User: The target is the bacterial large ribosomal subunit protein uL22.

Target sequence: MQARATAKGIRIAPRKVRLVLDNVRNKDVSTALAILQNTPRNSSPVIYKLIQSAVANAMNRDSSADVDEMVIKEAYANEASTLKRFRPRAMGRASRIHKRSSHITIVVESAN

Starting minibinder sequence: SEEFEKAVEKTFEEEIQGLPEDIQEEAREIVKNADKASDEEVEAAMAKIEKYGSPEALQMFKLKFQLRRRRLEKEKNQ

Folding the sequences together gives this model.
Amino acid sequence: MQARATAKGIRIAPRKVRLVLDNVRNKDVSTALAILQNTPRNSSPVIYKLIQSAVANAMNRDSSADVDEMVIKEAYANEASTLKRFRPRAMGRASRIHKRSSHITIVVESAN
Amino acid sequence: SEEFEKAVEKTFEEEIQGLPEDIQEEAREIVKNADKASDEEVEAAMAKIEKYGSPEALQMFKLKFQLRRRRLEKEKNQ
């Protein structure tokens, strides 16, 4: 049995998010949460809450699901749309403001 | 698992901080006594959390309540 949760529009570049996701992929839920609590990155609190949401979804699908037997089967970030703007400058030059965002997905799997 | 329950408690407390203090206390009391809370008490608390809080606060209340009930039920069977 699998369940997922997605956090959309997170203002953190996908490459930075993926570095943290790599540390939790294929870990059991408890180990992953401990890793994130000790990982001082901006994406860590987001992923920490997102794992809990995925587990909640799993428990809603199967009320007998045992959290101790759940693993993070998939953990990935896709680029969300970015806002690109040109800011007027002195003659002959424009500048852009570029903000990267991520859609972050966690899939948990239970042995049942 | 003790680590998961610790994480849920931390996130629950964070998510309810924006609620009026009396609603925060009601939510904590219902979770503490999850085996004895009536369906009407639980639904009334959820309605207040939904009205004055966030979808995340409501999700965390439901999750913490469910985990607490599971733990209390296991203790009865041991």

Advisor: All structures and effects discussed here come from computation, not from experimental measurement.

User: What does the binder swap K6E do?

Advisor: K6 has no lasting contact with the target, and predicted binding is essentially unchanged. E6 finds no partner either, which probably explains why reversing the charge is tolerated. The starting design remains the running best.

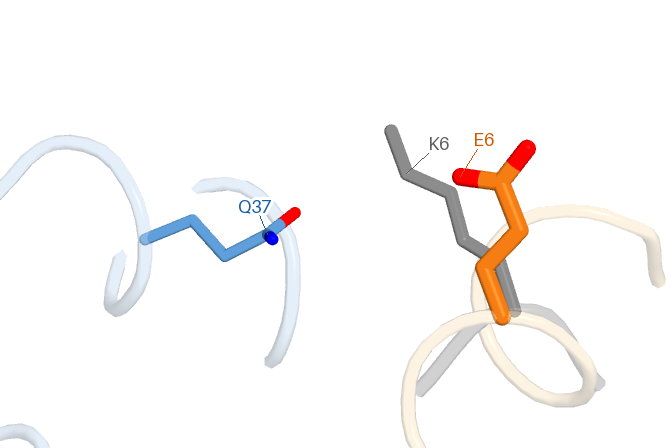
K6E is shown near target Q37, with the old side chain in gray, the new one in orange and the target in blue. Dashes in these pictures mark polar contacts in a single prediction; a bond that most other predictions lack is treated as absent in the text.

User: And K6E together with P55F?

Advisor: Neither K6 nor P55 steadily touches the target. This mutant ranks far worse, and no reliable complex is predicted. Since K6E alone is tolerated, suspicion falls on P55F.

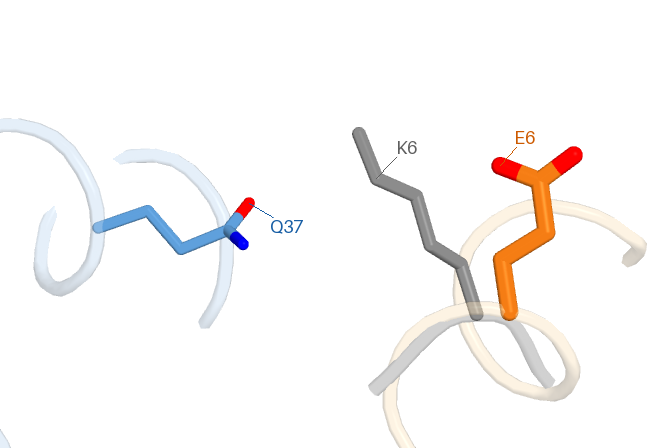
The K6E swap of this pair is shown with target Q37.

User: What about T11I with L67Y?

Advisor: T11, in binder helix 1, rests against target K49 and hydrogen-bonds to target Q52, while L67, in helix 4, touches target M59. Predicted binding is sharply reduced, and the binder's placement becomes uncertain. Isoleucine cannot make threonine's hydrogen bond, and tyrosine may be too bulky, but their effects cannot be separated.

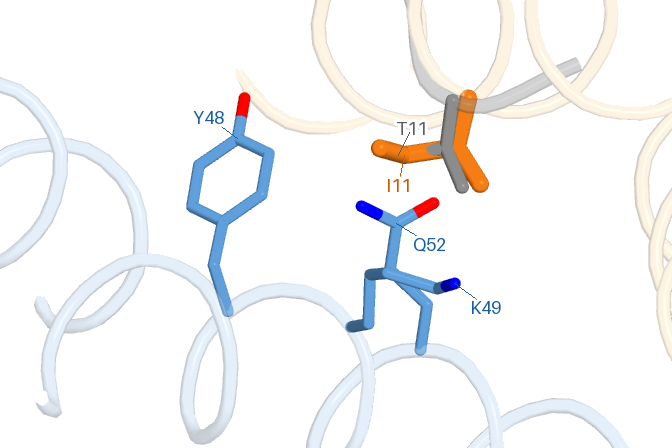
T11I is shown with target Y48, K49 and Q52.

User: How does F4Y fare?

Advisor: F4 nestles among target V29, L33, Q52, V55 and V67, a mostly hydrophobic patch. The predicted effect is strongly negative, with no dependable binding arrangement. Tyrosine adds only a hydroxyl, so the patch seems intolerant of either extra length or polarity.

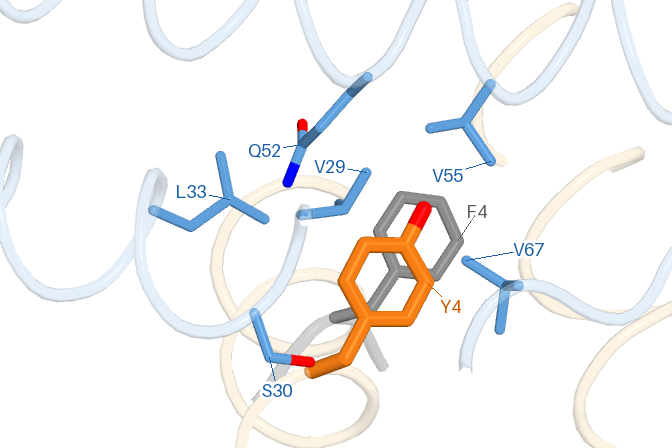
F4Y is shown among target V29, S30, L33, Q52, V55 and V67.

User: And F4E at the same position?

Advisor: This swap takes the ring out of that same patch. The mutant ranks far worse and cannot be placed with confidence. Burying a charge among valines and leucine is costly, which likely compounds the loss of packing.

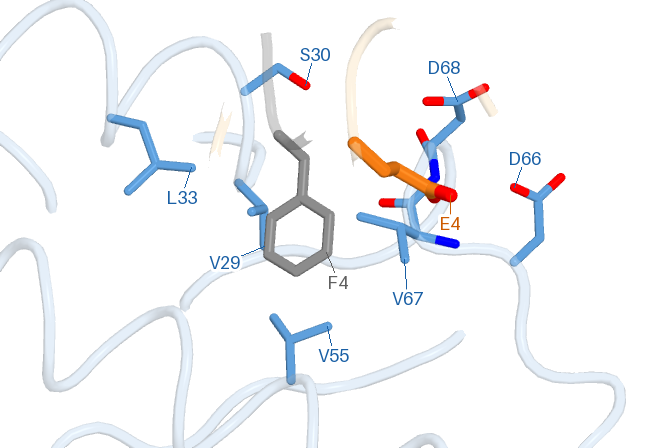
F4E is overlaid on the earlier pose, with target V29, S30, L33, V55, D66, V67 and D68.

User: What happens with E3P and L63M?

Advisor: E3, in helix 1, lies against target S30 and A34, and L63, in helix 4, against target A56. Predicted binding is about the same, so neither swap is kept. P3 retains only the S30 contact, while M63 reaches target Q52, V55, A56 and M59. Either the wider packing adds little or the two swaps offset each other.

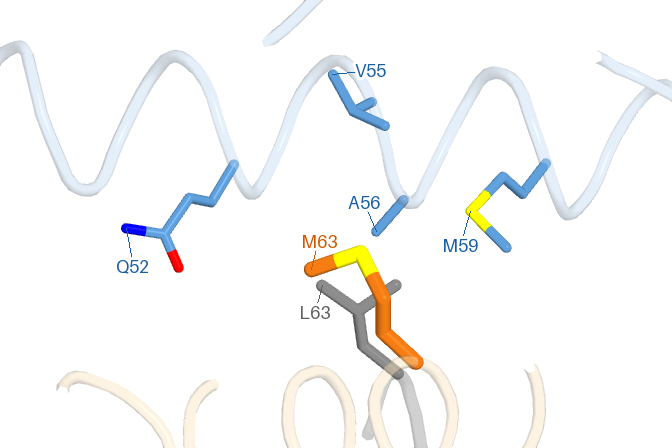
L63M is shown with target Q52, V55, A56 and M59.

User: What if those positions get E3K and L63F instead?

Advisor: Again E3 starts out on target S30 and A34, and L63 on target A56. Here predicted binding is greatly reduced. F63 reaches the same residues as methionine did, but K3 has no stable contact, and binder F4 loses target Q52. The rigid ring may crowd the interface, or lysine may unsettle helix 1; neither swap is isolated.

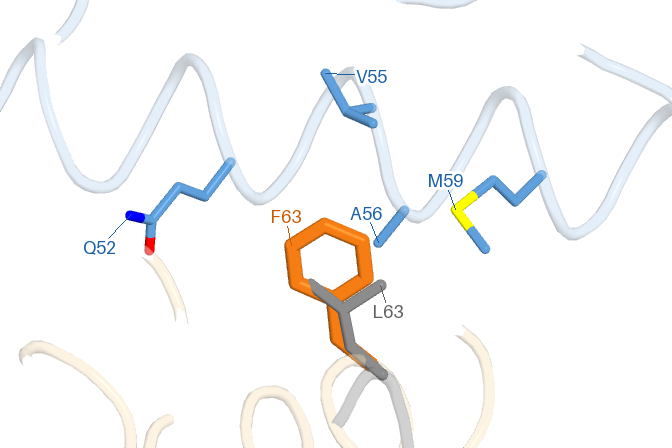
L63F is shown with target Q52, V55, A56 and M59.

User: What does P55F do alone?

Advisor: P55, in helix 4, has no regular partner on the target. The mutant ranks far worse. F55 has no partner either, although binder Q59 loses its hydrogen bond to target S53. The contacts hardly explain so large an effect; perhaps proline helps set the shape of the binder here.

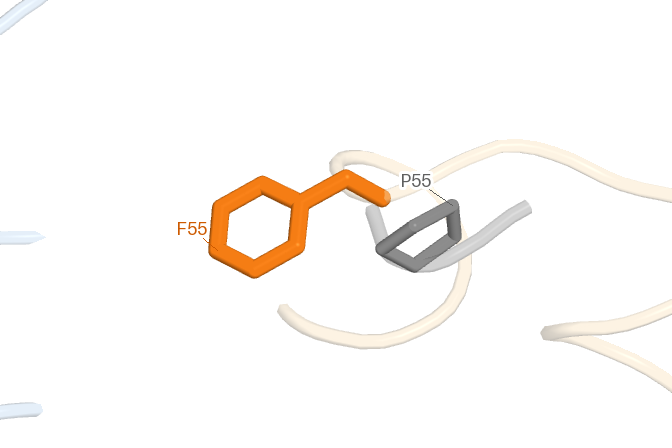
P55F is shown with no target residue near enough to draw.

User: What about F4Q?

Advisor: F4 is the ring lying on the target patch around L33 and V55. The predicted effect is strongly negative, and no trustworthy pose emerges. Glutamine is neutral, so charge cannot be the whole explanation at this position. All three replacements suggest a need for a wholly nonpolar side chain.

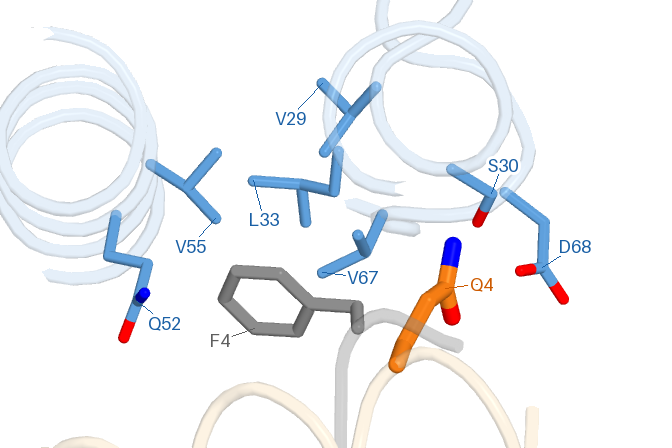
F4Q is overlaid on the earlier pose, with target V29, S30, L33, Q52, V55, V67 and D68.

User: How does Q59I compare?

Advisor: Q59, in helix 4, touches target S53 and hydrogen-bonds to it. Predicted binding is reduced. I59 only grazes target S53 and A56, and probably leaves the serine hydroxyl without a partner. The running best is still the starting design.

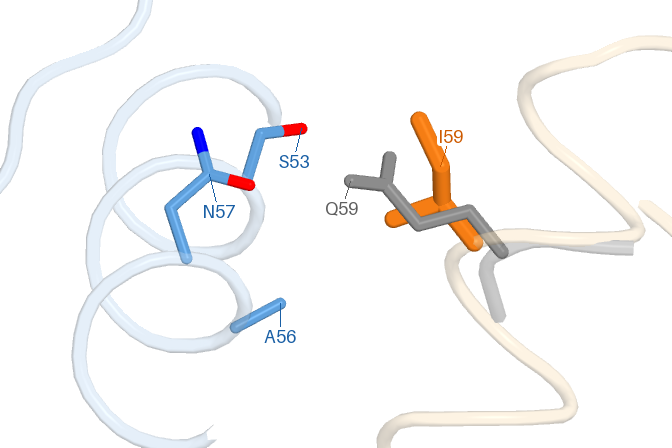
Q59I is shown with target S53, A56 and N57.

User: And E15W?

Advisor: E15, in helix 1, forms a salt bridge with target K49. This mutant ranks far worse. W15 lies against the lysine but cannot balance its charge, the likely cause of the drop. Elsewhere, binder E3 loses target S30, and new contacts from binder Q59 to target A56 and N57 do not compensate.

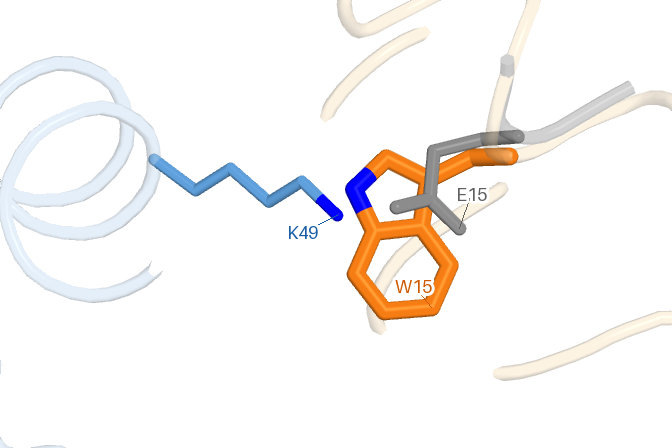
E15W is shown with target K49.

User: What does L63D do?

Advisor: L63 touches only target A56. Predicted binding is improved, and this mutant becomes the running best. D63 keeps that contact and also touches and hydrogen-bonds to target S53, taking over the bond from binder Q59.

The interface shifts too. Binder L67 gains target V55 and A56, and binder R70 bonds to the backbone of target N60, while binder E3 and A7 lose target S30 and Y48, respectively. A short polar side chain may let helix 4 settle more favorably while satisfying the serine.

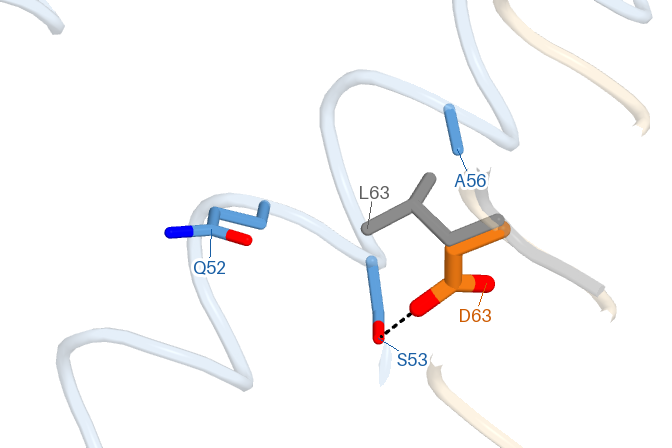
L63D is shown with target Q52, S53 and A56, the old binder overlaid on the new pose.

User: With D63 in place, what about Q66M and R70H?

Advisor: Both sit in helix 4. Q66 just brushes target N60, while R70 hydrogen-bonds to N60 and lies against it and target S63. The predicted effect is positive, and both swaps join the running best.

M66 rests on target A56 and N60. H70 contacts target M59 and S63 and bonds to the target loop's backbone at D62, S63 and A65, while binder R69 picks up a hydrogen bond to N60. Added packing and a better fit to the loop are both plausible reasons, so the credit belongs to the pair.

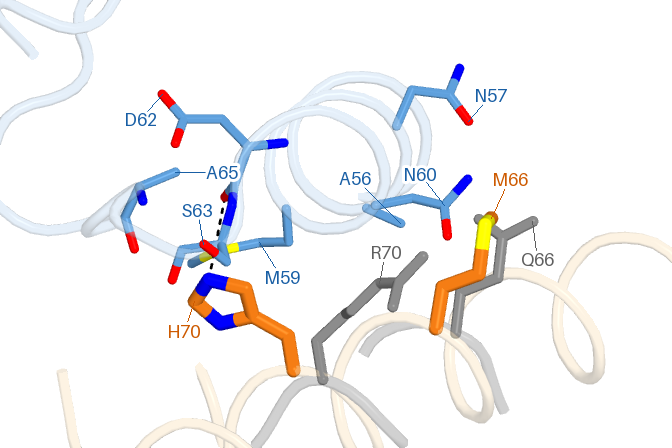
R70H and Q66M are shown with target A56, N57, M59, N60, D62, S63 and A65.

User: What happens when L67I is added?

Advisor: L67 now touches target V55, A56 and M59. The mutant ranks better and becomes the running best. I67 keeps A56 and M59 but gives up V55, so the contacts alone do not explain the gain. Isoleucine branches closer to the backbone, a shape that may fit this surface better.

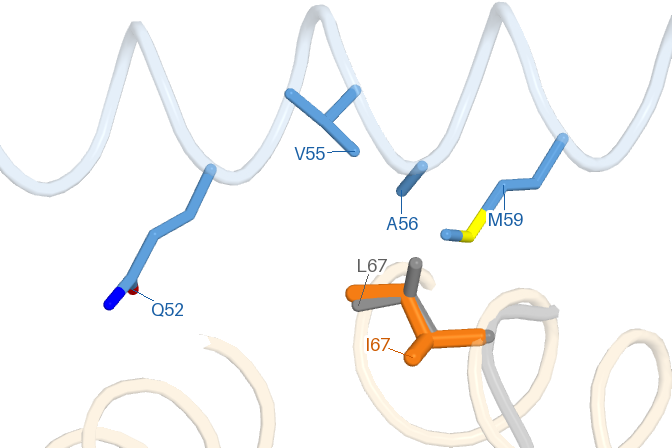
L67I is shown with target Q52, V55, A56 and M59.

User: How about D63Q with I67L?

Advisor: D63 hydrogen-bonds to target S53 and touches A56, and I67 sits against target A56 and M59. Predicted binding is greatly reduced, so the pair is dropped. Q63 still touches A56 but bonds to the backbone of target Q52 instead of to S53, and L67 keeps only M59.

Helix 1 regains some packing, but hydrogen bonds from binder A7 to target Q52 and from binder R69 to target N60 disappear. Undoing L67I probably accounts for some of the loss, and the longer glutamine may add to it.

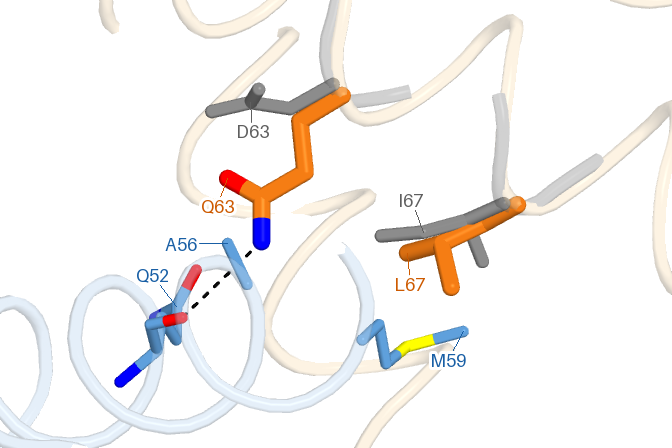
D63Q and I67L are shown with target Q52, A56 and M59, the old binder overlaid on the new pose.

User: And H70K?

Advisor: In the running best, H70 lies against target M59 and S63 and bonds to the backbone of target A65. The predicted effect is negative, so histidine stays. K70 touches target M59, N60 and S63 but lacks the backbone bond, and binder A7 and R69 again lose their hydrogen bonds. The compact ring probably anchors the loop better than flexible lysine does.

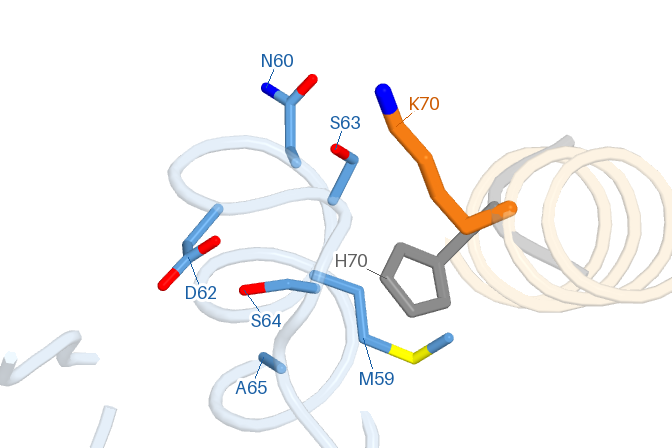
H70K is shown with target M59, N60, D62, S63, S64 and A65.

User: Which design comes out best overall?

Advisor: The design carrying L63D, Q66M, L67I and R70H, all in helix 4. It ranks far better than the start, and its interface is predicted with confidence.

Final sequence: SEEFEKAVEKTFEEEIQGLPEDIQEEAREIVKNADKASDEEVEAAMAKIEKYGSPEALQMFKDKFMIRRHRLEKEKNQ

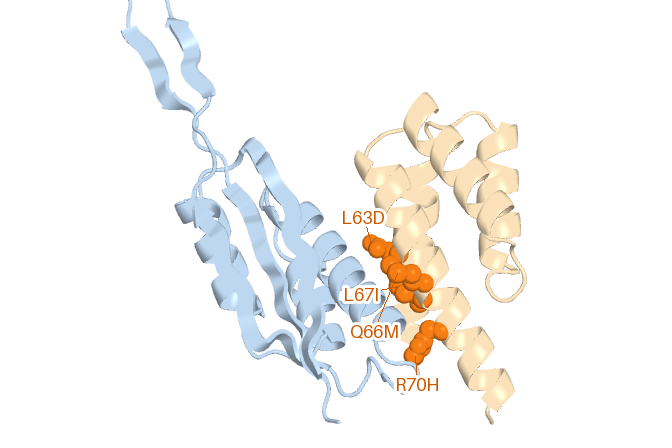
The whole final complex is shown with the target in pale blue, the binder in pale orange and the changed side chains as orange spheres.

User: What does this target want from a binder?

Advisor: On binder helix 1, the predictions favor phenylalanine at position 4, against target V29, L33, V55 and V67, and an acidic residue at 15 to pair with target K49. Between them, binder T11 hydrogen-bonds to target Q52, though its own contribution is not isolated.

On helix 4, they favor a short hydrogen-bonding residue such as aspartate at 63, facing target S53, and isoleucine at 67, against target A56 and M59. Methionine at 66 and histidine at 70 are favored together, one covering target A56 and N60 and the other reaching the target loop's backbone at A65.

They argue against polar groups at binder position 4, trading the salt bridge at 15 for bulk, leaving target S53 without a hydrogen bond, and lysine at 70. They also disfavor replacing binder P55 with phenylalanine, even though that position makes no steady contact with the target.